Biochemist: The target is small ribosomal subunit protein bS16, from the Terrabacteria group, and the binder is an antibody Fv.

Target: MAVRIRLKRFGAKKQPSYRFVVADSREARNGKYIEALGYYNPMTEPATIVVDAEKTREWIKNGALPTESVRMLLVRAGIWDQVKGGRREGSPAKAAEMAAPNATATEAGRPPEA

Starting binder: VH: QVQLQESGPGLVKPSETLSLTCTVSGGSISSGNFGLGWIRQPPGKGLEWIGSIFVGVFTDYNPSLKSRVTISVDTSKNQFSLKMNSMTAADTAVYYCARELTEPVNPFGVLFTGAFDYWGQGTLVTVSS VL: QSALTQPPSVSGAPGQRVAISCTGSSANIGGGSYVHWYQQLPRTAPKLLIYGNNKRPSGVPDRFSGSQSGTSASLVITGLQPEDEADYFCQSRDSSLSALVFGTGTKVTVL

Structure prediction before any mutation:
Amino acid sequence: MAVRIRLKRFGAKKQPSYRFVVADSREARNGKYIEALGYYNPMTEPATIVVDAEKTREWIKNGALPTESVRMLLVRAGIWDQVKGGRREGSPAKAAEMAAPNATATEAGRPPEA
Amino acid sequence: QVQLQESGPGLVKPSETLSLTCTVSGGSISSGNFGLGWIRQPPGKGLEWIGSIFVGVFTDYNPSLKSRVTISVDTSKNQFSLKMNSMTAADTAVYYCARELTEPVNPFGVLFTGAFDYWGQGTLVTVSS
Amino acid sequence: QSALTQPPSVSGAPGQRVAISCTGSSANIGGGSYVHWYQQLPRTAPKLLIYGNNKRPSGVPDRFSGSQSGTSASLVITGLQPEDEADYFCQSRDSSLSALVFGTGTKVTVL
Repeated sequence: MAVRIRLKRFGAKKQPSYRFVVADSREARNGKYIEALGYYNPMTEPATIVVDAEKTREWIKNGALPTESVRMLLVRAGIWDQVKGGRREGSPAKAAEMAAPNATATEAGRPPEA
Repeated sequence: QVQLQESGPGLVKPSETLSLTCTVSGGSISSGNFGLGWIRQPPGKGLEWIGSIFVGVFTDYNPSLKSRVTISVDTSKNQFSLKMNSMTAADTAVYYCARELTEPVNPFGVLFTGAFDYWGQGTLVTVSS
Repeated sequence: QSALTQPPSVSGAPGQRVAISCTGSSANIGGGSYVHWYQQLPRTAPKLLIYGNNKRPSGVPDRFSGSQSGTSASLVITGLQPEDEADYFCQSRDSSLSALVFGTGTKVTVL
């Protein structure tokens, strides 16, 4: 079982916002997720990227695989160097263990849509 | 400047549900990047993190407490709530709400630091028969 | 059994240097998790002193400094003053517990 760090779309049509989420690779791209790690709002000026770097690093250290889109956004936010240092020690089996039901994050109250 | 104030009952009976509110003044919790944690401290003892909520993003719980804790937000009232079911004497503590410090990295990126820079005064909750 | 252990107390005379250790493990400090430090005066809420191992928020005197090495962190108070008499707590993230954790606390006494 592979665990990915992906973008999950939220927000209204033509008013997109995204969450950085940890998900089983077998889940649909906008399907269920295990945990949220932050958000990306392309609609602000400048665009806003907010990340929990320690949780992200922990997931990568334990084998979660960021998509290329996630990696590029973390580089843009200046956060990639902090989080990438864990990936050499992680494994897919450990990330799957962290994905156990008791670790599932719940979505917080949504911000008002513009 | 942002200020936080806890409110709720000071006494809860065993097996009942604790309900606390954290009211934020001096700033809007819906303006983005607002993280709030709930932390408790038994009298004369150390601090225990209960959970955090990041408005519009996610809620994160201490796994040791997750089965009986709910953290929520009401942005129209500028308030956060903590509910904790099945209270026991071991849950007697001062309960704090606290804002998570964010750190801008560059014009695009902001980090949640995991540190708490503004704290409420705390409210003592006693669980007693 | 706490994930972050501190000495129960330290003491010093005014003007002296004291150091407070925060001993962790590979699951927290040794795994690269940042350490934060709080001062708690009697009957008050904690106040953030140091975040991100060694950064001071605005308003915290430069006689407070933090460092991290291996599985441990240290808070140093130089030029100890009577108002520094308080409890001090470290905080970090523990990957085994999947939680933010606070240290056991250290009482600083000014002689």

Where do they meet?

Structural biologist: Along the target strand from T48 to D52 and neighbouring strands, loops and helices. Heavy and light denote the antibody's chains, each numbered sequentially. All structures and binding effects here are computed, not measured.

Biochemist: Would heavy F108Y help or hurt the interaction?

Structural biologist: It is predicted to help. In CDR-H3, phenylalanine lies against target P46 and R76, with a backbone hydrogen bond to I49. Tyrosine keeps these and also reaches target A47 as the pose shifts, so broader packing may explain the gain. This mutant becomes the parent sequence, the one that changes are made on and judged against.

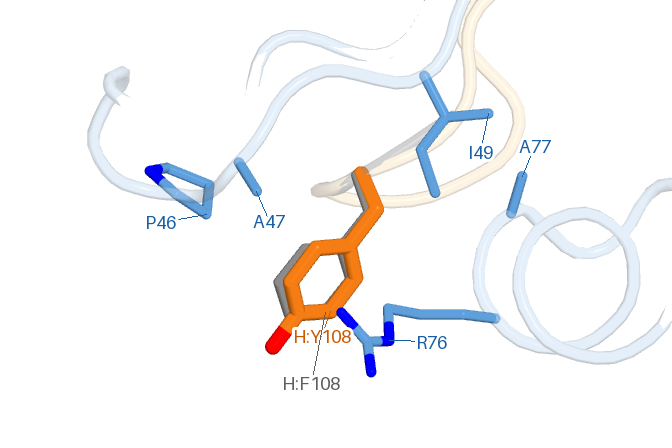
Heavy F108Y, old side chain gray and new orange, with target P46, A47, I49 and R76 in blue. These views use one predicted model apiece and draw its polar contacts as dashes; a bond that most other predictions lack is treated as absent in the text.

Biochemist: Does heavy Y108K with heavy T113N bring stronger binding?

Structural biologist: No, predicted binding weakens greatly, so the parent sequence stays. The tyrosine rests on target P46, A47 and R76, whereas heavy T113 only grazes target E54. The mutant cannot be placed reliably. Trading a ring for a positive charge near an arginine could be costly, but the changes aren't separated.

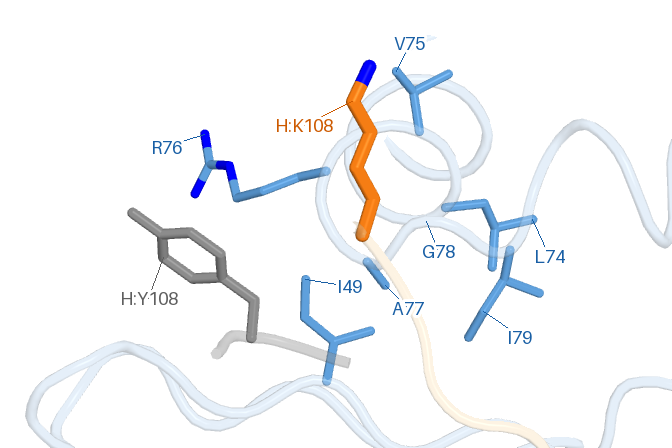
Heavy Y108K laid onto the parent sequence's pose, with target I49, R76 and A77.

Biochemist: Should I expect light S95R to leave binding intact, or change it?

Structural biologist: Expect it to stay about the same. This CDR-L3 serine already touches target E58. Arginine adds a salt bridge there in a shifted pose, perhaps offset by the cost of desolvating the charges. Serine stays.

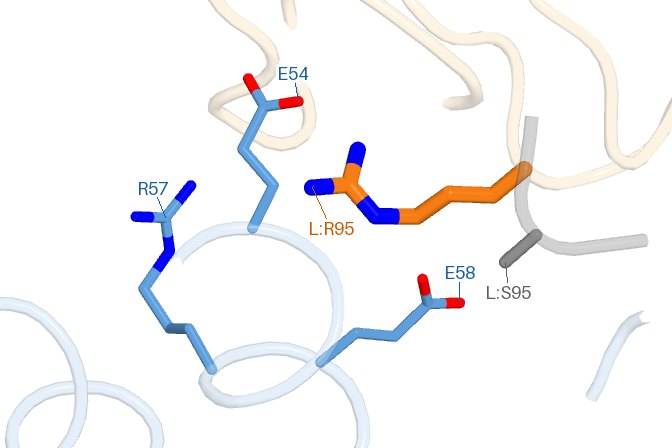
Light S95R with target E54, R57 and E58.

Biochemist: Does the mutant with heavy P107E and light S33Y bind more tightly than the parent sequence?

Structural biologist: Yes, in the prediction, and both changes carry forward. In CDR-L1, serine hardly reaches target E54 and E58, while tyrosine packs against both as the pose adjusts. Heavy 107 only brushes target P46 and A47 either way. That suggests the tyrosine contributes, though neither change is tested alone.

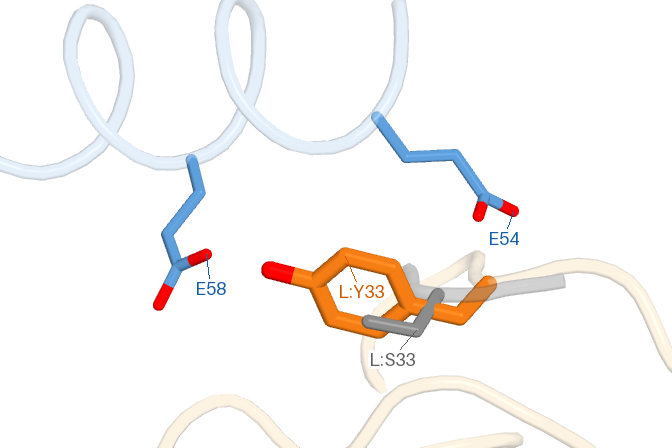
Light S33Y with target E54 and E58.

Biochemist: Up, down or flat: how does heavy G109L with heavy V110A affect binding?

Structural biologist: Sharply down, by prediction, so neither is kept. The glycine sits lightly against target I49 and A77, and the valine's backbone hydrogen-bonds to target I49 and V51. No dependable pose emerges for the mutant. Leucine might crowd this strand pairing, and alanine favors a strand less than valine does.

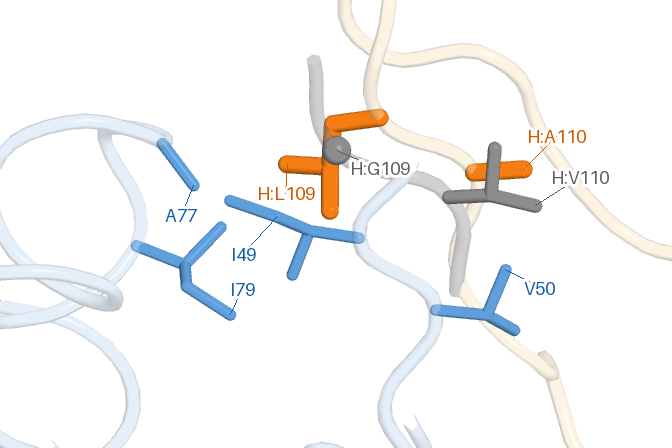
Heavy G109L and V110A with target I49, V50, A77 and I79.

Biochemist: I'm worried heavy F58S might wreck binding. Should I be?

Structural biologist: No, it is predicted to enhance it, and it joins the parent sequence. The CDR-H2 phenylalanine leans on target A36, while serine just skims target A36, K55 and A108. The pose moves, and heavy V57 loses a backbone hydrogen bond to target R19. These contacts don't explain the gain.

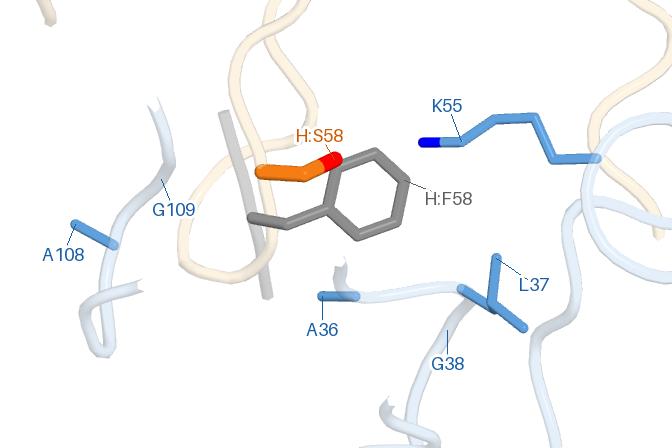
Heavy F58S with target A36, K55 and A108.

Biochemist: Would heavy V105S with light G31A help or hurt?

Structural biologist: Hurt, as modelled, so both are dropped. In CDR-H3, valine's packing on target G78 gives way to a serine hydrogen bond to the backbone of target A77. Light 31 keeps its backbone bond to target R57. In the altered pose, heavy V57 regains target R19, but heavy F112 leaves target D52. The new hydrogen bonds may not repay the lost packing.

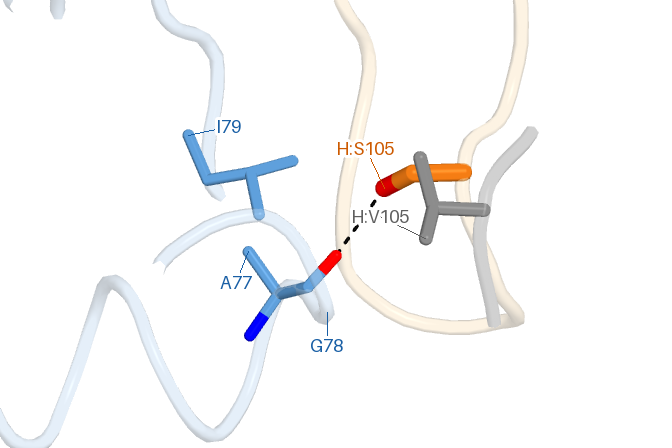
Heavy V105S with target A77, G78 and I79.

Biochemist: Does heavy N106W with light G31Y strengthen binding?

Structural biologist: No, computed binding is far weaker, and the parent sequence stands. The CDR-H3 asparagine hydrogen-bonds to the backbone of target R76 and A77, and the CDR-L1 glycine's backbone bonds to target R57. The mutant's placement is too uncertain to give contacts. Tryptophan probably cannot replace the small amide, though either bulky ring could be responsible.

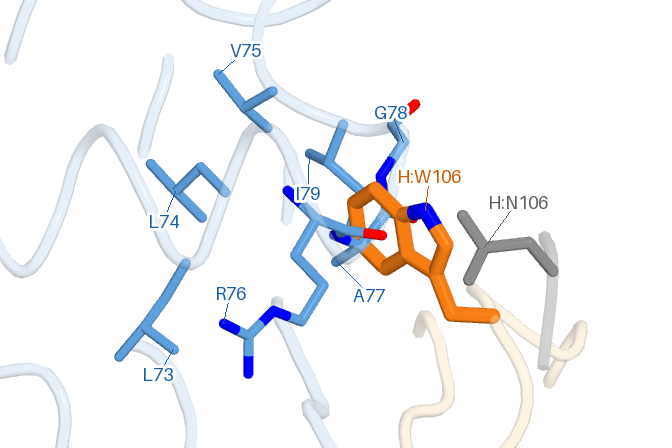
Heavy N106W laid onto the parent sequence's pose, with target R76, A77 and G78.

Biochemist: Should heavy N33P with heavy V110F leave binding intact, or change it?

Structural biologist: Change it for the better, the prediction says, and both are kept. In CDR-H1, asparagine's hydrogen bond to target Y39 is replaced by proline packing on Y39 and V50. Phenylalanine preserves valine's backbone pairing and adds contact with target T48 and V50. Together they plausibly bury a hydrophobic patch. The pose also shifts, giving light R93 salt bridges to target D52 and E54, though bringing it near the positive K55.

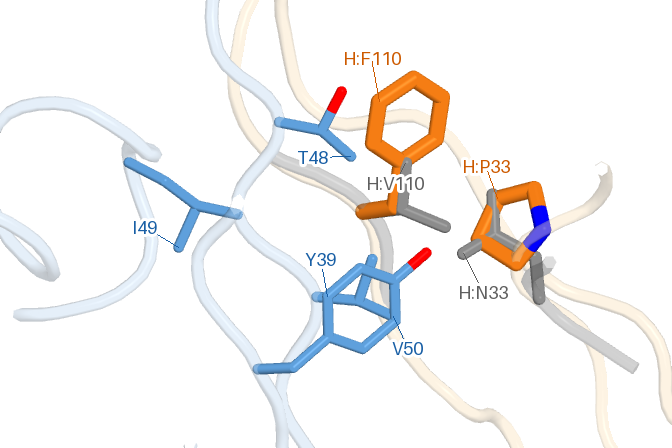
Heavy N33P and V110F with target Y39, T48, I49 and V50.

Biochemist: Does the mutant with heavy D60T and heavy F110V bind more tightly?

Structural biologist: No, predicted binding is weaker, so neither stays. Threonine removes the CDR-H2 aspartate's like-charge encounter with target E35, but also its salt bridge to target K55. Valine keeps the backbone pairing without the ring's packing on target T48 and V50. The pose shifts, gaining contacts with target A36 and A108 but losing some with Y39 and D52. Either change could account for the decline.

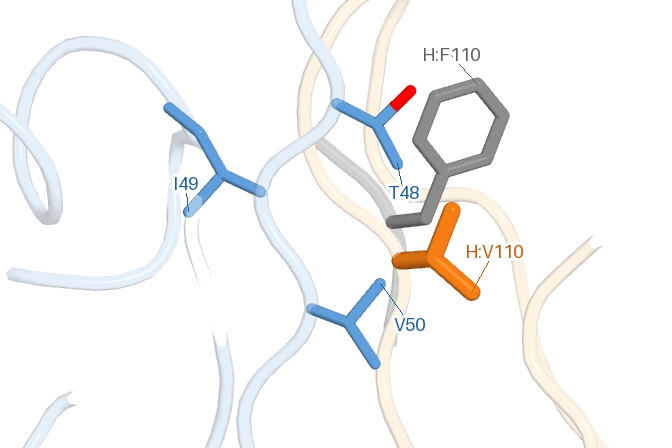
Heavy F110V with target T48, I49 and V50.

Biochemist: Up, down or flat for heavy L111G with light S96D?

Structural biologist: Far down in the prediction, and both are discarded. The CDR-H3 leucine presses against target I79, whereas glycine merely grazes target V51, and heavy V105 meets target I79 in a rearranged pose. Light 96 has no lasting target contact either way. Lost hydrophobic packing and a looser backbone are plausible causes, but the aspartate isn't ruled out.

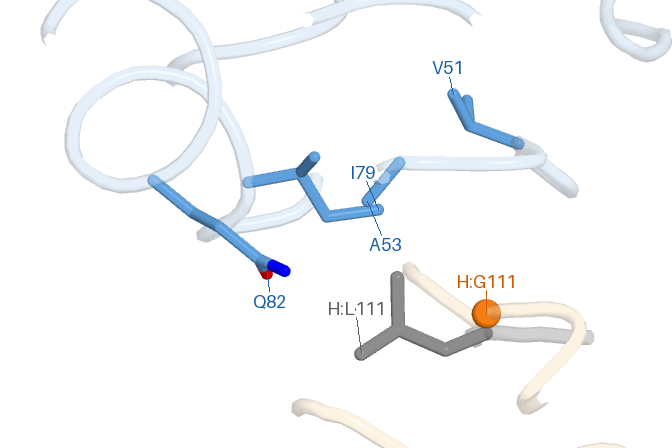
Heavy L111G with target V51, A53, I79 and Q82.

Biochemist: Should I worry that light Y34N might ruin binding?

Structural biologist: No, modelled binding is essentially unchanged. This CDR-L1 tyrosine lies against target E54 and hydrogen-bonds to target Q82. Asparagine gives up both but retains the backbone hydrogen bond to target E54. The parent sequence keeps tyrosine.

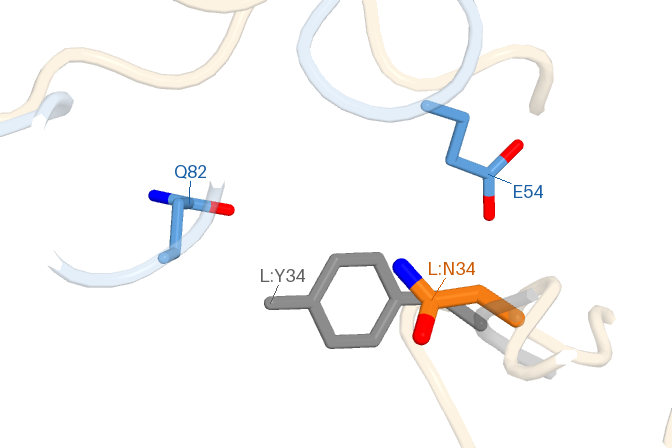
Light Y34N with target E54 and Q82.

Biochemist: Would light Y34S help or hurt?

Structural biologist: Neither, really, as predicted. Serine also loses the ring packing and the bond to target Q82, keeps the backbone bond to target E54, and adds a side-chain bond to it. The ring appears dispensable, but with nothing gained, tyrosine stays.

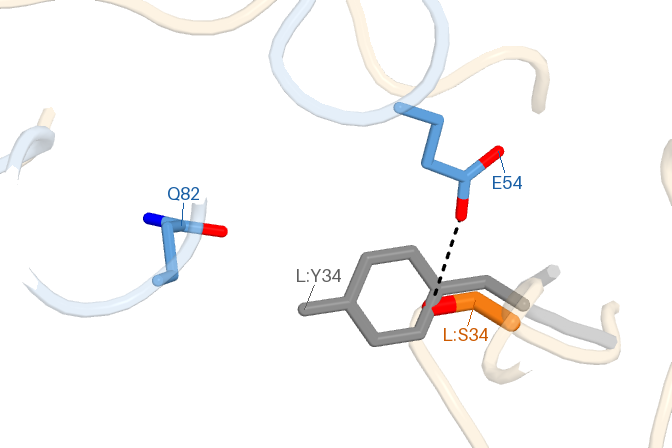
Light Y34S with target E54 and Q82.

Biochemist: Does light S96A give stronger binding than the parent sequence?

Structural biologist: No, predicted binding roughly matches it, so serine remains. Neither residue at this CDR-L3 position steadily touches the target. Elsewhere, heavy CDR-H2 gains contacts with target R19 and A108, and light Y34 loses its bond to target Q82, with no evident net effect.

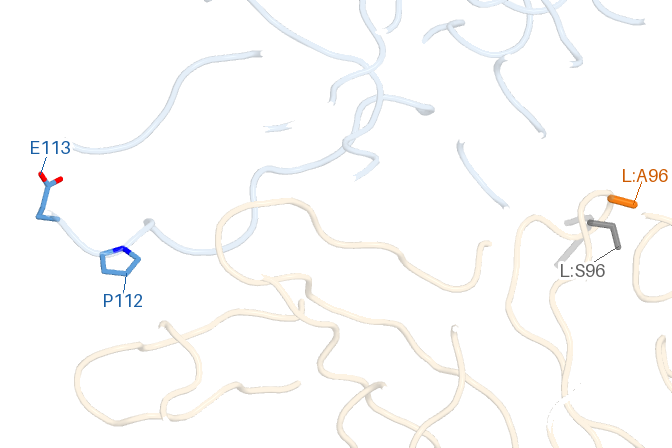
Light S96A with target P112 and E113.

Biochemist: Which design is best overall?

Structural biologist: The one with heavy N33P, F58S, P107E, F108Y and V110F, plus light S33Y. It is predicted to bind far better than the start, with a confidently modelled interface.

Its sequence: VH: QVQLQESGPGLVKPSETLSLTCTVSGGSISSGPFGLGWIRQPPGKGLEWIGSIFVGVSTDYNPSLKSRVTISVDTSKNQFSLKMNSMTAADTAVYYCARELTEPVNEYGFLFTGAFDYWGQGTLVTVSS VL: QSALTQPPSVSGAPGQRVAISCTGSSANIGGGYYVHWYQQLPRTAPKLLIYGNNKRPSGVPDRFSGSQSGTSASLVITGLQPEDEADYFCQSRDSSLSALVFGTGTKVTVL

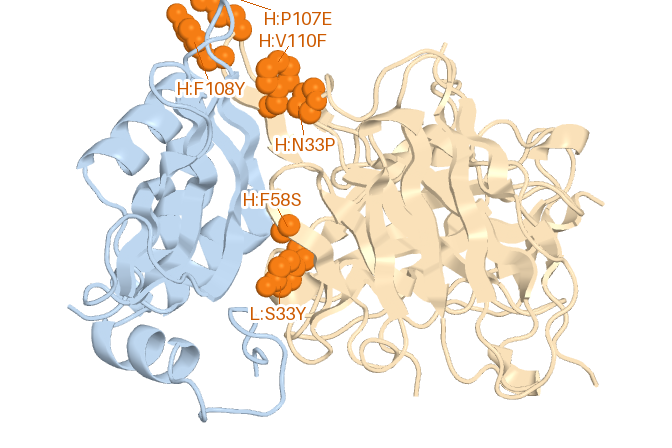
The final complex, target pale blue and binder pale orange, with side chains that differ from the start as orange spheres.

Biochemist: So what does this target want from a binder?

Structural biologist: The predictions favor a CDR-H3 whose backbone, at heavy 108, 110 and 112, pairs with target I49 and V51. Aromatic side chains suit those positions, with tyrosine preferred at heavy 108. Around them sit nonpolar residues: heavy P33 on target Y39 and V50, heavy V105 on target G78, and heavy L111 on target I79. Heavy N106 supplies a small amide for the backbone of target R76 and A77.

At the charged helix, the favored design sets heavy D60 against target K55, light R93 against target D52 and E54, and light Y33 along target E54 and E58. Serine beats phenylalanine at heavy 58, while light 34, 95 and 96 tolerate the changes tried.

With the caution that these changes come in pairs, the predictions argue against lysine at heavy 108, bulk at heavy 106 or 109, trimming heavy 105, 110 or 111, and removing the charge at heavy 60.